# Substitutions in a nanobody against a DUF1330 domain-containing protein

Target, a DUF1330 domain-containing protein from an Acidimicrobiales bacterium: MSTHVLVRYEIIDESAYQRYLELAGPTLAPHGGSLVAKGTETHHFEGGDSLSNFALLEFPNPDAAKAWYASDSYAEAKNARNGAGMMTLSIVES

Starting nanobody, numbered sequentially along the chain: QVQLQESGGGLVQAGGSLRLSCAASGSDVSNYLMGWYRQAPGKQREFVAISFGGMTQYAGSVKGRFTISRDNAKNTVYLQMNSLEPEDTAVYYCNVKINRELYWGQGTQVTVSA

Predicted structure:
């Protein structure tokens, strides 16, 4: 069974967010991670908040996802993310 | 169409404190990303603080001195600025992001004298 991480986010500073992506993207593969889907909310049937974008990441297991999130290489990306927008990340069960 | 009105700016001596307010009207902003930015003459606007759902971020230059907060009952976001320095002199703008659109206030001047 694979493990997924749901990322919900919103961008304020596009150039800062691009720096984050350049740093964060390469951190996935060493932990067996990959991007499976992404998208943007274009219409709200009910509810809503500022986090209009999502990304779905996949890892081999929950420990791999946790190790990725705690890694030094991802910590560098997190620092670059400061001020770019807002993001939540969670392991989700499917 | 949300409208934002900043207030609380003014002249203050270095080491002093100010509290900025940003009152929103036209939409309930409780569930939306709000922030404070500033622009000094001849410089680009820079990030100061962002708030969403209890999460906060601060520019390194203001961390520990400035605090962003919200009062959702008043539809208002605040910036408490302590230990002000002359380098904090700027026009301060608040913003909110609603449905992928950024809305800005008109700004309030903060001037910190030596």
């Amino acid at each position: 069974m694979s493990t997924h991480v749901l990322v919900r986010y919103e961008i304020i500073d596009e150039s800062a967010y691009q720096r984050y992506l350049e740093l964060a993207g390469p951190t996935l593969a060493p932990h067996g991670g990959s991007l499976v889907a992404k998208g943007t909310e274009t219409h709200h049937f009910e509810g809503g908040d500022s986090l209009s974008n999502f990304a779905l990441l996949e890892f081999p297991n929950p420990d791999a996802a946790k190790a990725w999130y705690a890694s030094d290489s991802y910590a560098e990306a997190k620092n670059a993310r400061n001020g770019a927008g807002m993001m939540t990340l969670s392991i989700v069960e499917s | 169409q949300v409208q934002l009105q900043e207030s609380g700016g003014g002249l203050v001596q270095a080491g002093g404190s100010l509290r900025l307010s940003c009152a929103a009207s036209g939409s309930d902003v409780s569930n939306y990303l709000m922030g404070w930015y500033r622009q000094a003459p001849g410089k680009q606007r820079e990030f100061v603080a962002i708030s969403f759902g209890g999460m906060t971020q601060y520019a390194g230059s203001v961390k520990g001195r400035f605090t962003i907060s919200r009062d959702n009952a008043k539809n208002t976001v605040y910036l408490q600025m302590n230990s002000l320095e002359p380098e904090d002199t700027a026009v301060y703008y608040c913003n909110v992001k609603i449905n992928r659109e950024l809305y800005w206030g008109q700004g309030t001047q903060v001037t910190v004298s030596a």

All structures and outcomes here are a model's predictions, plausible but not verified by experiment.

## Trial 1: F52L and K97R

The binder's Phe52, in CDR2, packs against target Asp49, Ser50, Leu51 and Met86. Its CDR3 residue Lys97 forms a salt bridge with target Glu10 and hydrogen-bonds to Ile11 and Ser50. With the starting design as the reference, what do F52L and K97R do?

Result: The pair is predicted to weaken binding, so the reference stands. Leu52 falls short of Asp49, and Arg97 keeps only the bond to the Ile11 backbone. Either the smaller packing surface or the missing salt bridge could be responsible.

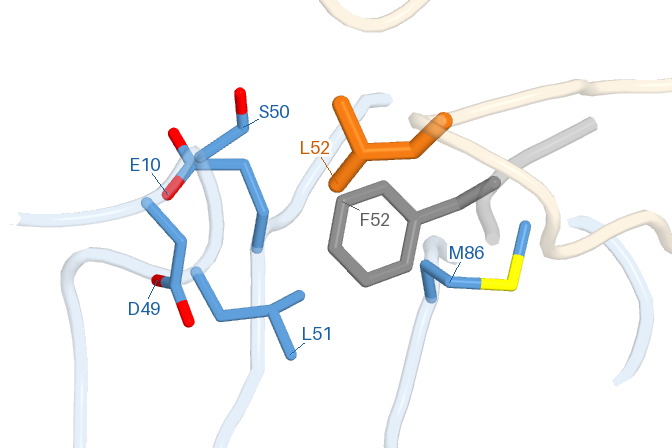
F52L near Glu10, Asp49, Ser50, Leu51 and Met86, with the old side chain gray, the new one orange and target residues blue. Throughout, dashed lines are the polar contacts of just the one model drawn; the text goes by what most predictions agree on, which may be fewer bonds.

## Trial 2: L33F and L102G

In CDR1, Leu33 rests on target Ile12 and Met86 and bonds through its backbone to Ser50. Leu102, in CDR3, only grazes Ile12. How do L33F and L102G fare?

Result: They are predicted to destabilize the complex severely and are dropped. The model cannot place the binder with confidence. A ring may crowd position 33, or glycine may loosen CDR3.

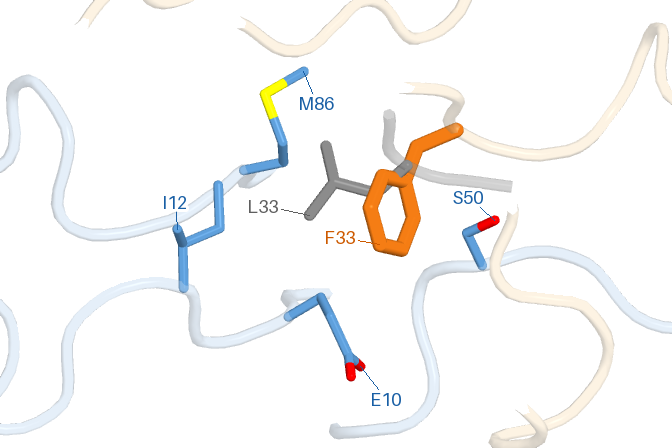
L33F with target Glu10, Ile12, Ser50 and Met86.

## Trial 3: Y32F and R100H

The binder's Tyr32, in CDR1, lies against target Asp49 and Ser50, while Arg100, in CDR3, lies against Thr40 and Ser52. What follows from Y32F and R100H?

Result: Together they are predicted to be harmless, with no gain, and the reference stays. Phe32 packs only on Ser50, and His100 trades arginine's packing for a hydrogen bond to the Glu41 backbone. Neither the tyrosine hydroxyl nor the arginine seems indispensable.

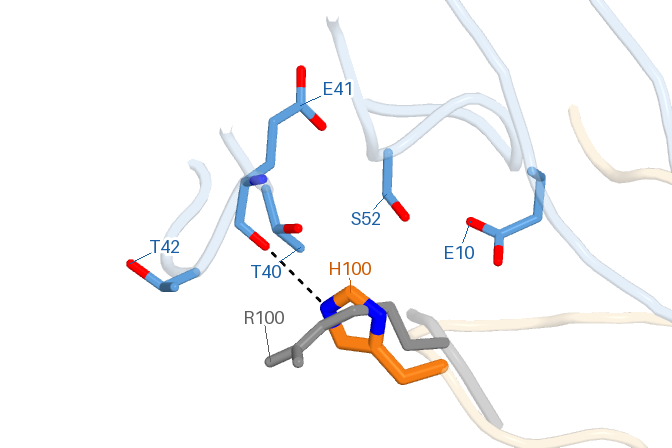
R100H with target Glu10, Thr40, Glu41, Thr42 and Ser52.

## Trial 4: Y58M

Tyr58, in CDR2, hydrogen-bonds through its backbone to target Asn82. What is the effect of Y58M?

Result: Predicted binding is about the same, and Tyr58 is retained. Met58 makes the same bond, which probably explains the tolerance, since a main-chain contact does not need the aromatic ring.

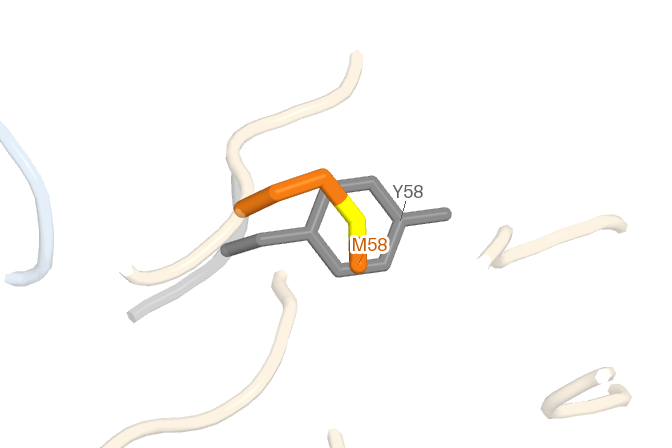
Y58M, with no target residue near enough to be drawn.

## Trial 5: Y32D

The binder's Tyr32 packs on target Asp49 and Ser50. What happens when Y32D puts a short, acidic side chain there?

Result: The substitution is predicted to strengthen binding, and this design becomes the reference. Asp32 gives up the packing and hydrogen-bonds to Ser50. A small polar residue may suit this polar target loop better than a ring does.

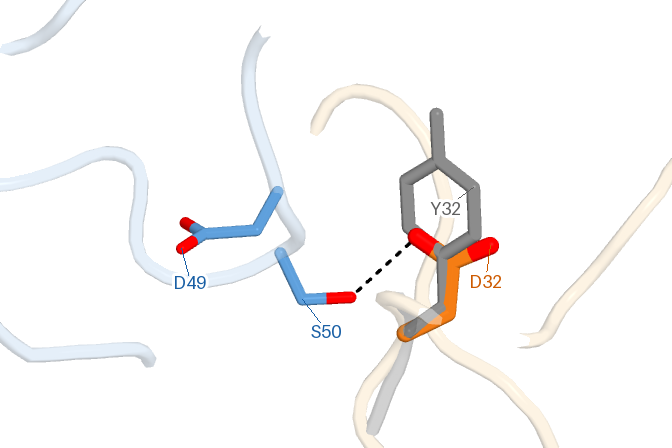
Y32D with target Asp49 and Ser50.

## Trial 6: R100S

In the new reference, the binder's Arg100 packs on target Thr40 and Ser52 and bonds to the Glu41 backbone. How does R100S compare?

Result: This design is predicted to bind worse, so Arg100 stays. Ser100 makes only glancing contact with Glu10 and Ser52. It is probably too short to reach the Thr40 and Glu41 region, as both arginine and histidine can.

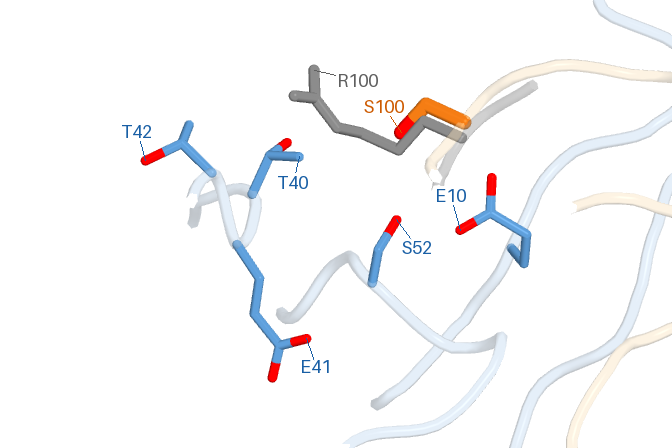
R100S with target Glu10, Thr40, Glu41, Thr42 and Ser52.

## Trial 7: D32T and I50H

The binder's Asp32 hydrogen-bonds to target Ser50, and Ile50, in CDR2, now packs only on Met86. What do D32T and I50H bring?

Result: The combination is computed to be favorable and becomes the reference. Thr32 hardly meets Ser50, but His50 packs on Ile12, Gly83 and Gly85 and bonds to the Gly85 backbone. Binder Leu33 also gains contact with Gly85. Glycines leave the target's backbone exposed, and covering it may be the benefit, though neither substitution is tested alone.

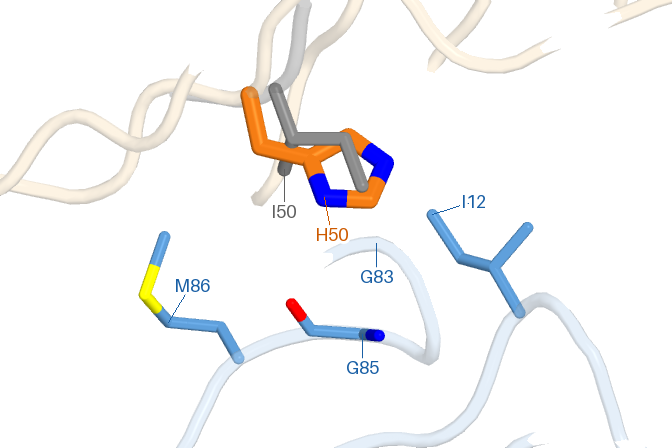
I50H with target Ile12, Gly83, Gly85 and Met86.

## Trial 8: T32D and R100L

The binder's Thr32 brushes target Ser50, and Arg100 packs on Thr40 and Ser52. What comes of T32D with R100L?

Result: Binding is predicted to be much worse, and both are discarded. Asp32 does not recover its hydrogen bond, and Leu100 lies instead along target Glu41, Thr42, His43 and His44. Binder Asn31 loses its hold on Asp49 and Ser50, and Leu33 leaves Ile12. Because Asp32 is tolerated earlier, the likelier cause is a shift in pose driven by leucine, but that is an inference.

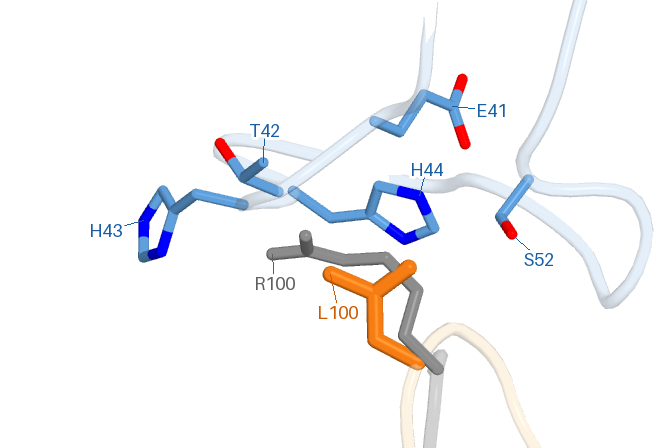
R100L with target Glu41, Thr42, His43, His44 and Ser52, the old binder laid onto the new pose.

## Trial 9: L33Q and A59V

The binder's Leu33 now packs on target Glu10, Ile12, Gly85 and Met86, with its backbone bonded to Ser50. Ala59, in CDR2, just reaches Asn82. How does the complex respond to L33Q and A59V?

Result: The substitutions are predicted to be very harmful and are not kept. No reliable pose emerges. A polar amide probably fits poorly between Ile12 and Met86, although Val59 may contribute.

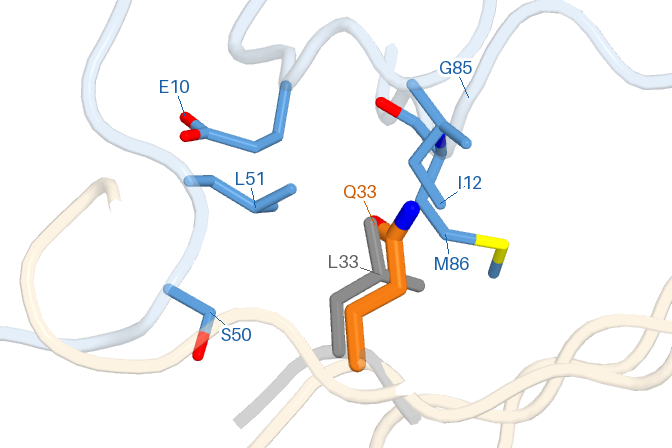
L33Q with target Glu10, Ile12, Ser50, Leu51, Gly85 and Met86.

## Trial 10: H50N and F52H

The binder's His50 covers target Ile12, Gly83 and Gly85 and bonds to the Gly85 backbone. Phe52 covers Asp49, Ser50, Leu51 and Met86. What do the more polar H50N and F52H do?

Result: They are computed to be strongly unfavorable, leaving the reference in place. Asn50 keeps the hydrogen bond but loses the packing. His52 bonds to Asp49 and Ser50 and still touches Leu51 and Met86, while binder Gln57 loses its bonds to the Gly83 and Gly85 backbone. The new polar contacts apparently cannot repay these losses.

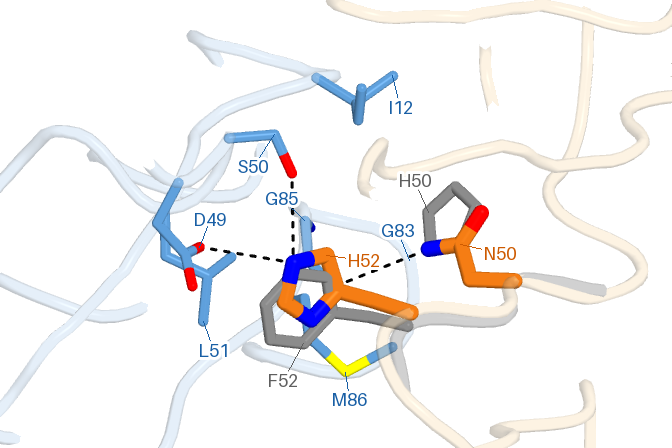
F52H and H50N with target Ile12, Asp49, Ser50, Leu51, Gly83, Gly85 and Met86.

## Trial 11: L33R and S51G

The binder's Leu33 sits among target Glu10, Ile12, Gly85 and Met86, and Ser51, in CDR2, lightly touches Met86. What is the outcome of L33R with S51G?

Result: A large weakening of binding is predicted, and the pair is set aside. The binder's placement becomes uncertain. Despite the nearby Glu10, a long, charged arginine may not suit this largely nonpolar spot, and Gly51 could also make CDR2 too flexible.

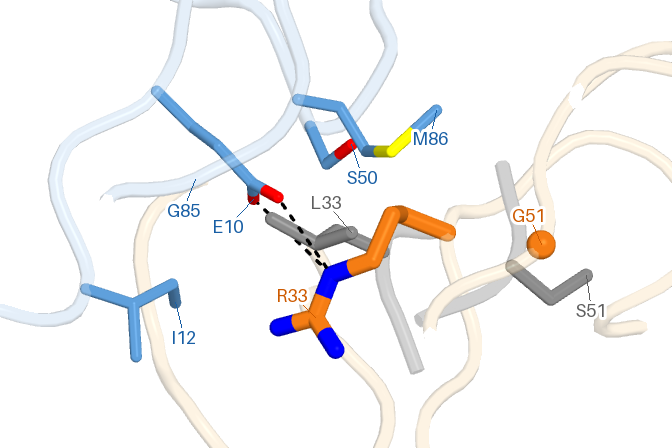
L33R and S51G with target Glu10, Ile12, Ser50, Gly85 and Met86.

## Trial 12: N31K

Asn31, in CDR1, packs on target Asp49 and shares a main-chain hydrogen bond with Ser50. What does the positive charge of N31K do?

Result: The substitution is computed to be neutral, so Asn31 remains. Lys31 keeps the same contacts and forms no salt bridge with Asp49. An opposite charge nearby does not guarantee a useful pairing.

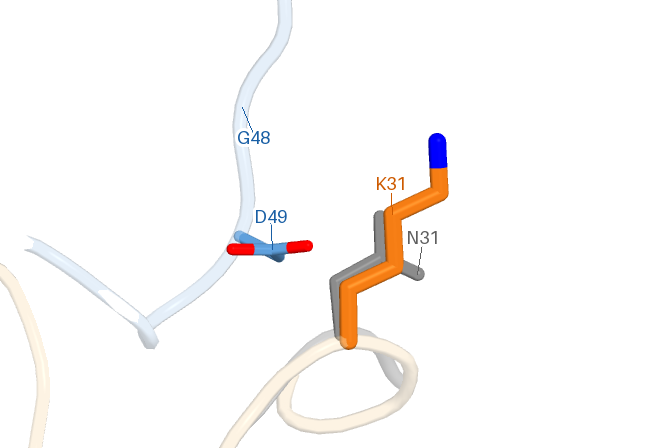
N31K with target Gly48 and Asp49.

## Trial 13: N31H and K97R

The binder's Asn31 contacts target Asp49 and Ser50. Lys97 pairs with Glu10 and bonds to Ile11 and Ser50. How do N31H and K97R perform?

Result: This pair is predicted to destabilize the complex greatly and is dropped. His31 loses the Asp49 packing, yet Arg97 keeps all of lysine's interactions and adds packing on Ser50. The contacts do not explain so large a decline. Arg97 also appears in trial 1, which casts suspicion on it without isolating it.

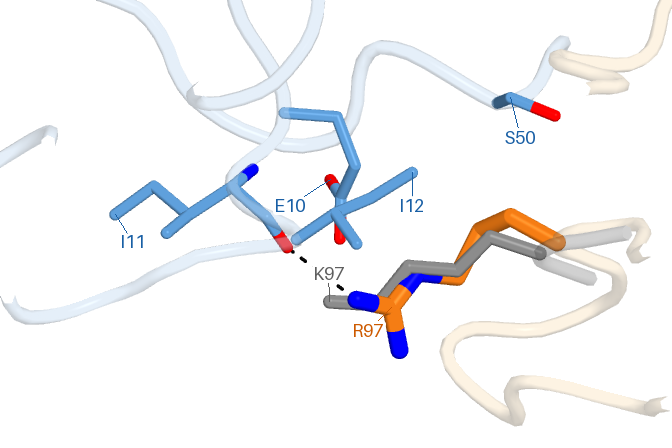
K97R with target Glu10, Ile11, Ile12 and Ser50.

## Trial 14: L33I and H50M

The binder's Leu33 packs on target Glu10, Ile12, Gly85 and Met86. His50 packs on Ile12, Gly83 and Gly85, bonding to the last. What changes with L33I and H50M?

Result: The design is predicted to bind better and becomes the reference. Ile33 leaves Gly85 but adds target Ser50 and Leu51, keeping its backbone bond. Met50 gives up histidine's hydrogen bond and extends its packing to Met86. The two nonpolar side chains likely fit the Ile12 and Met86 surface more closely, though their shares cannot be separated.

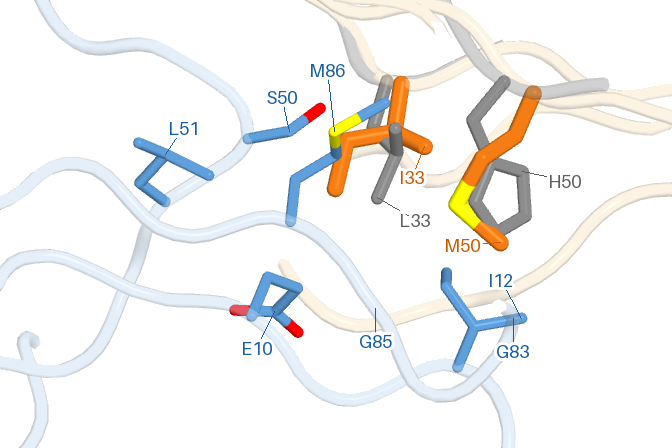
L33I and H50M with target Glu10, Ile12, Ser50, Leu51, Gly83, Gly85 and Met86.

## Trial 15: I33P and Q57S

The binder's Ile33 packs on target Glu10, Ile12, Ser50, Leu51 and Met86, with a backbone bond to Ser50. Gln57, in CDR2, packs on Asn82 and Met86 and bonds to the Gly83 and Gly85 backbone. What do I33P and Q57S do?

Result: They are computed to be highly unfavorable, and the reference holds. The model finds no dependable binding position. Proline constrains the main chain and lacks an amide hydrogen, while serine is probably too short for glutamine's bonds.

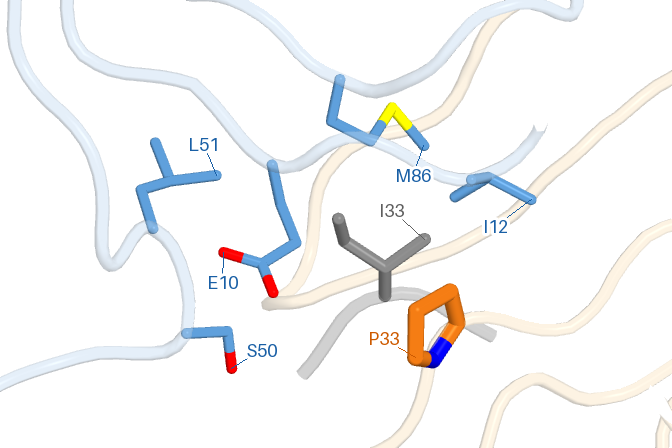
I33P with target Glu10, Ile12, Ser50, Leu51 and Met86.

## Trial 16: M50I and F52Q

The binder's Met50 spans target Ile12, Gly83, Gly85 and Met86, and Phe52 packs on Asp49, Leu51 and Met86. How do M50I and F52Q compare?

Result: Far worse binding is predicted, so neither is adopted. Ile50 loses Ile12 and Gly83. Gln52 bonds to target Ser50 but packs only on Met86, and binder Ile33 loses its contacts with Ser50. Reduced nonpolar coverage is the likely cost.

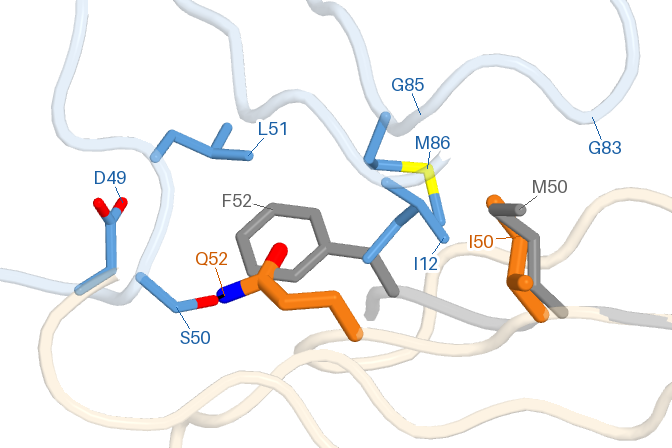
M50I and F52Q with target Ile12, Asp49, Ser50, Leu51, Gly83, Gly85 and Met86.

## What this target wants from a binder

The best design comes from trial 14. It carries Y32T, L33I and I50M relative to the start and is predicted to bind far better, with a confidently modelled interface.

Final sequence: QVQLQESGGGLVQAGGSLRLSCAASGSDVSNTIMGWYRQAPGKQREFVAMSFGGMTQYAGSVKGRFTISRDNAKNTVYLQMNSLEPEDTAVYYCNVKINRELYWGQGTQVTVSA

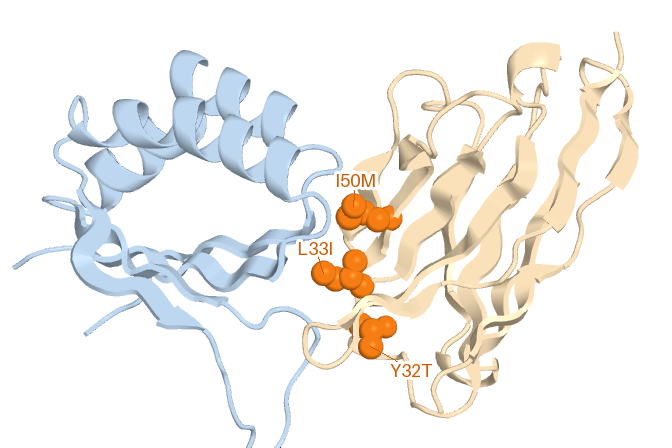
The final complex, with the target pale blue, the binder pale orange and side chains that differ from the start as orange spheres.

The predictions favor nonpolar coverage of target Ile12, Leu51 and Met86 and the neighboring Gly83 and Gly85. In the binder, that means a branched aliphatic residue at 33, a far-reaching one such as methionine at 50, and phenylalanine at 52, with Phe47 and Met55 adding packing.

Around this patch, they favor keeping binder Lys97 paired with target Glu10, Gln57 bonded to the glycine backbone, and Arg100 against Thr40 and Ser52. A small polar residue suits position 32. Positions 31 and 58 hydrogen-bond through their main chains and tolerate lysine and methionine, respectively.

The predictions argue against aromatic, polar, charged or proline residues at 33, replacing Phe52, arginine at 97, and serine or leucine at 100. Of these, only R100S is tested alone, so the other warnings are less certain.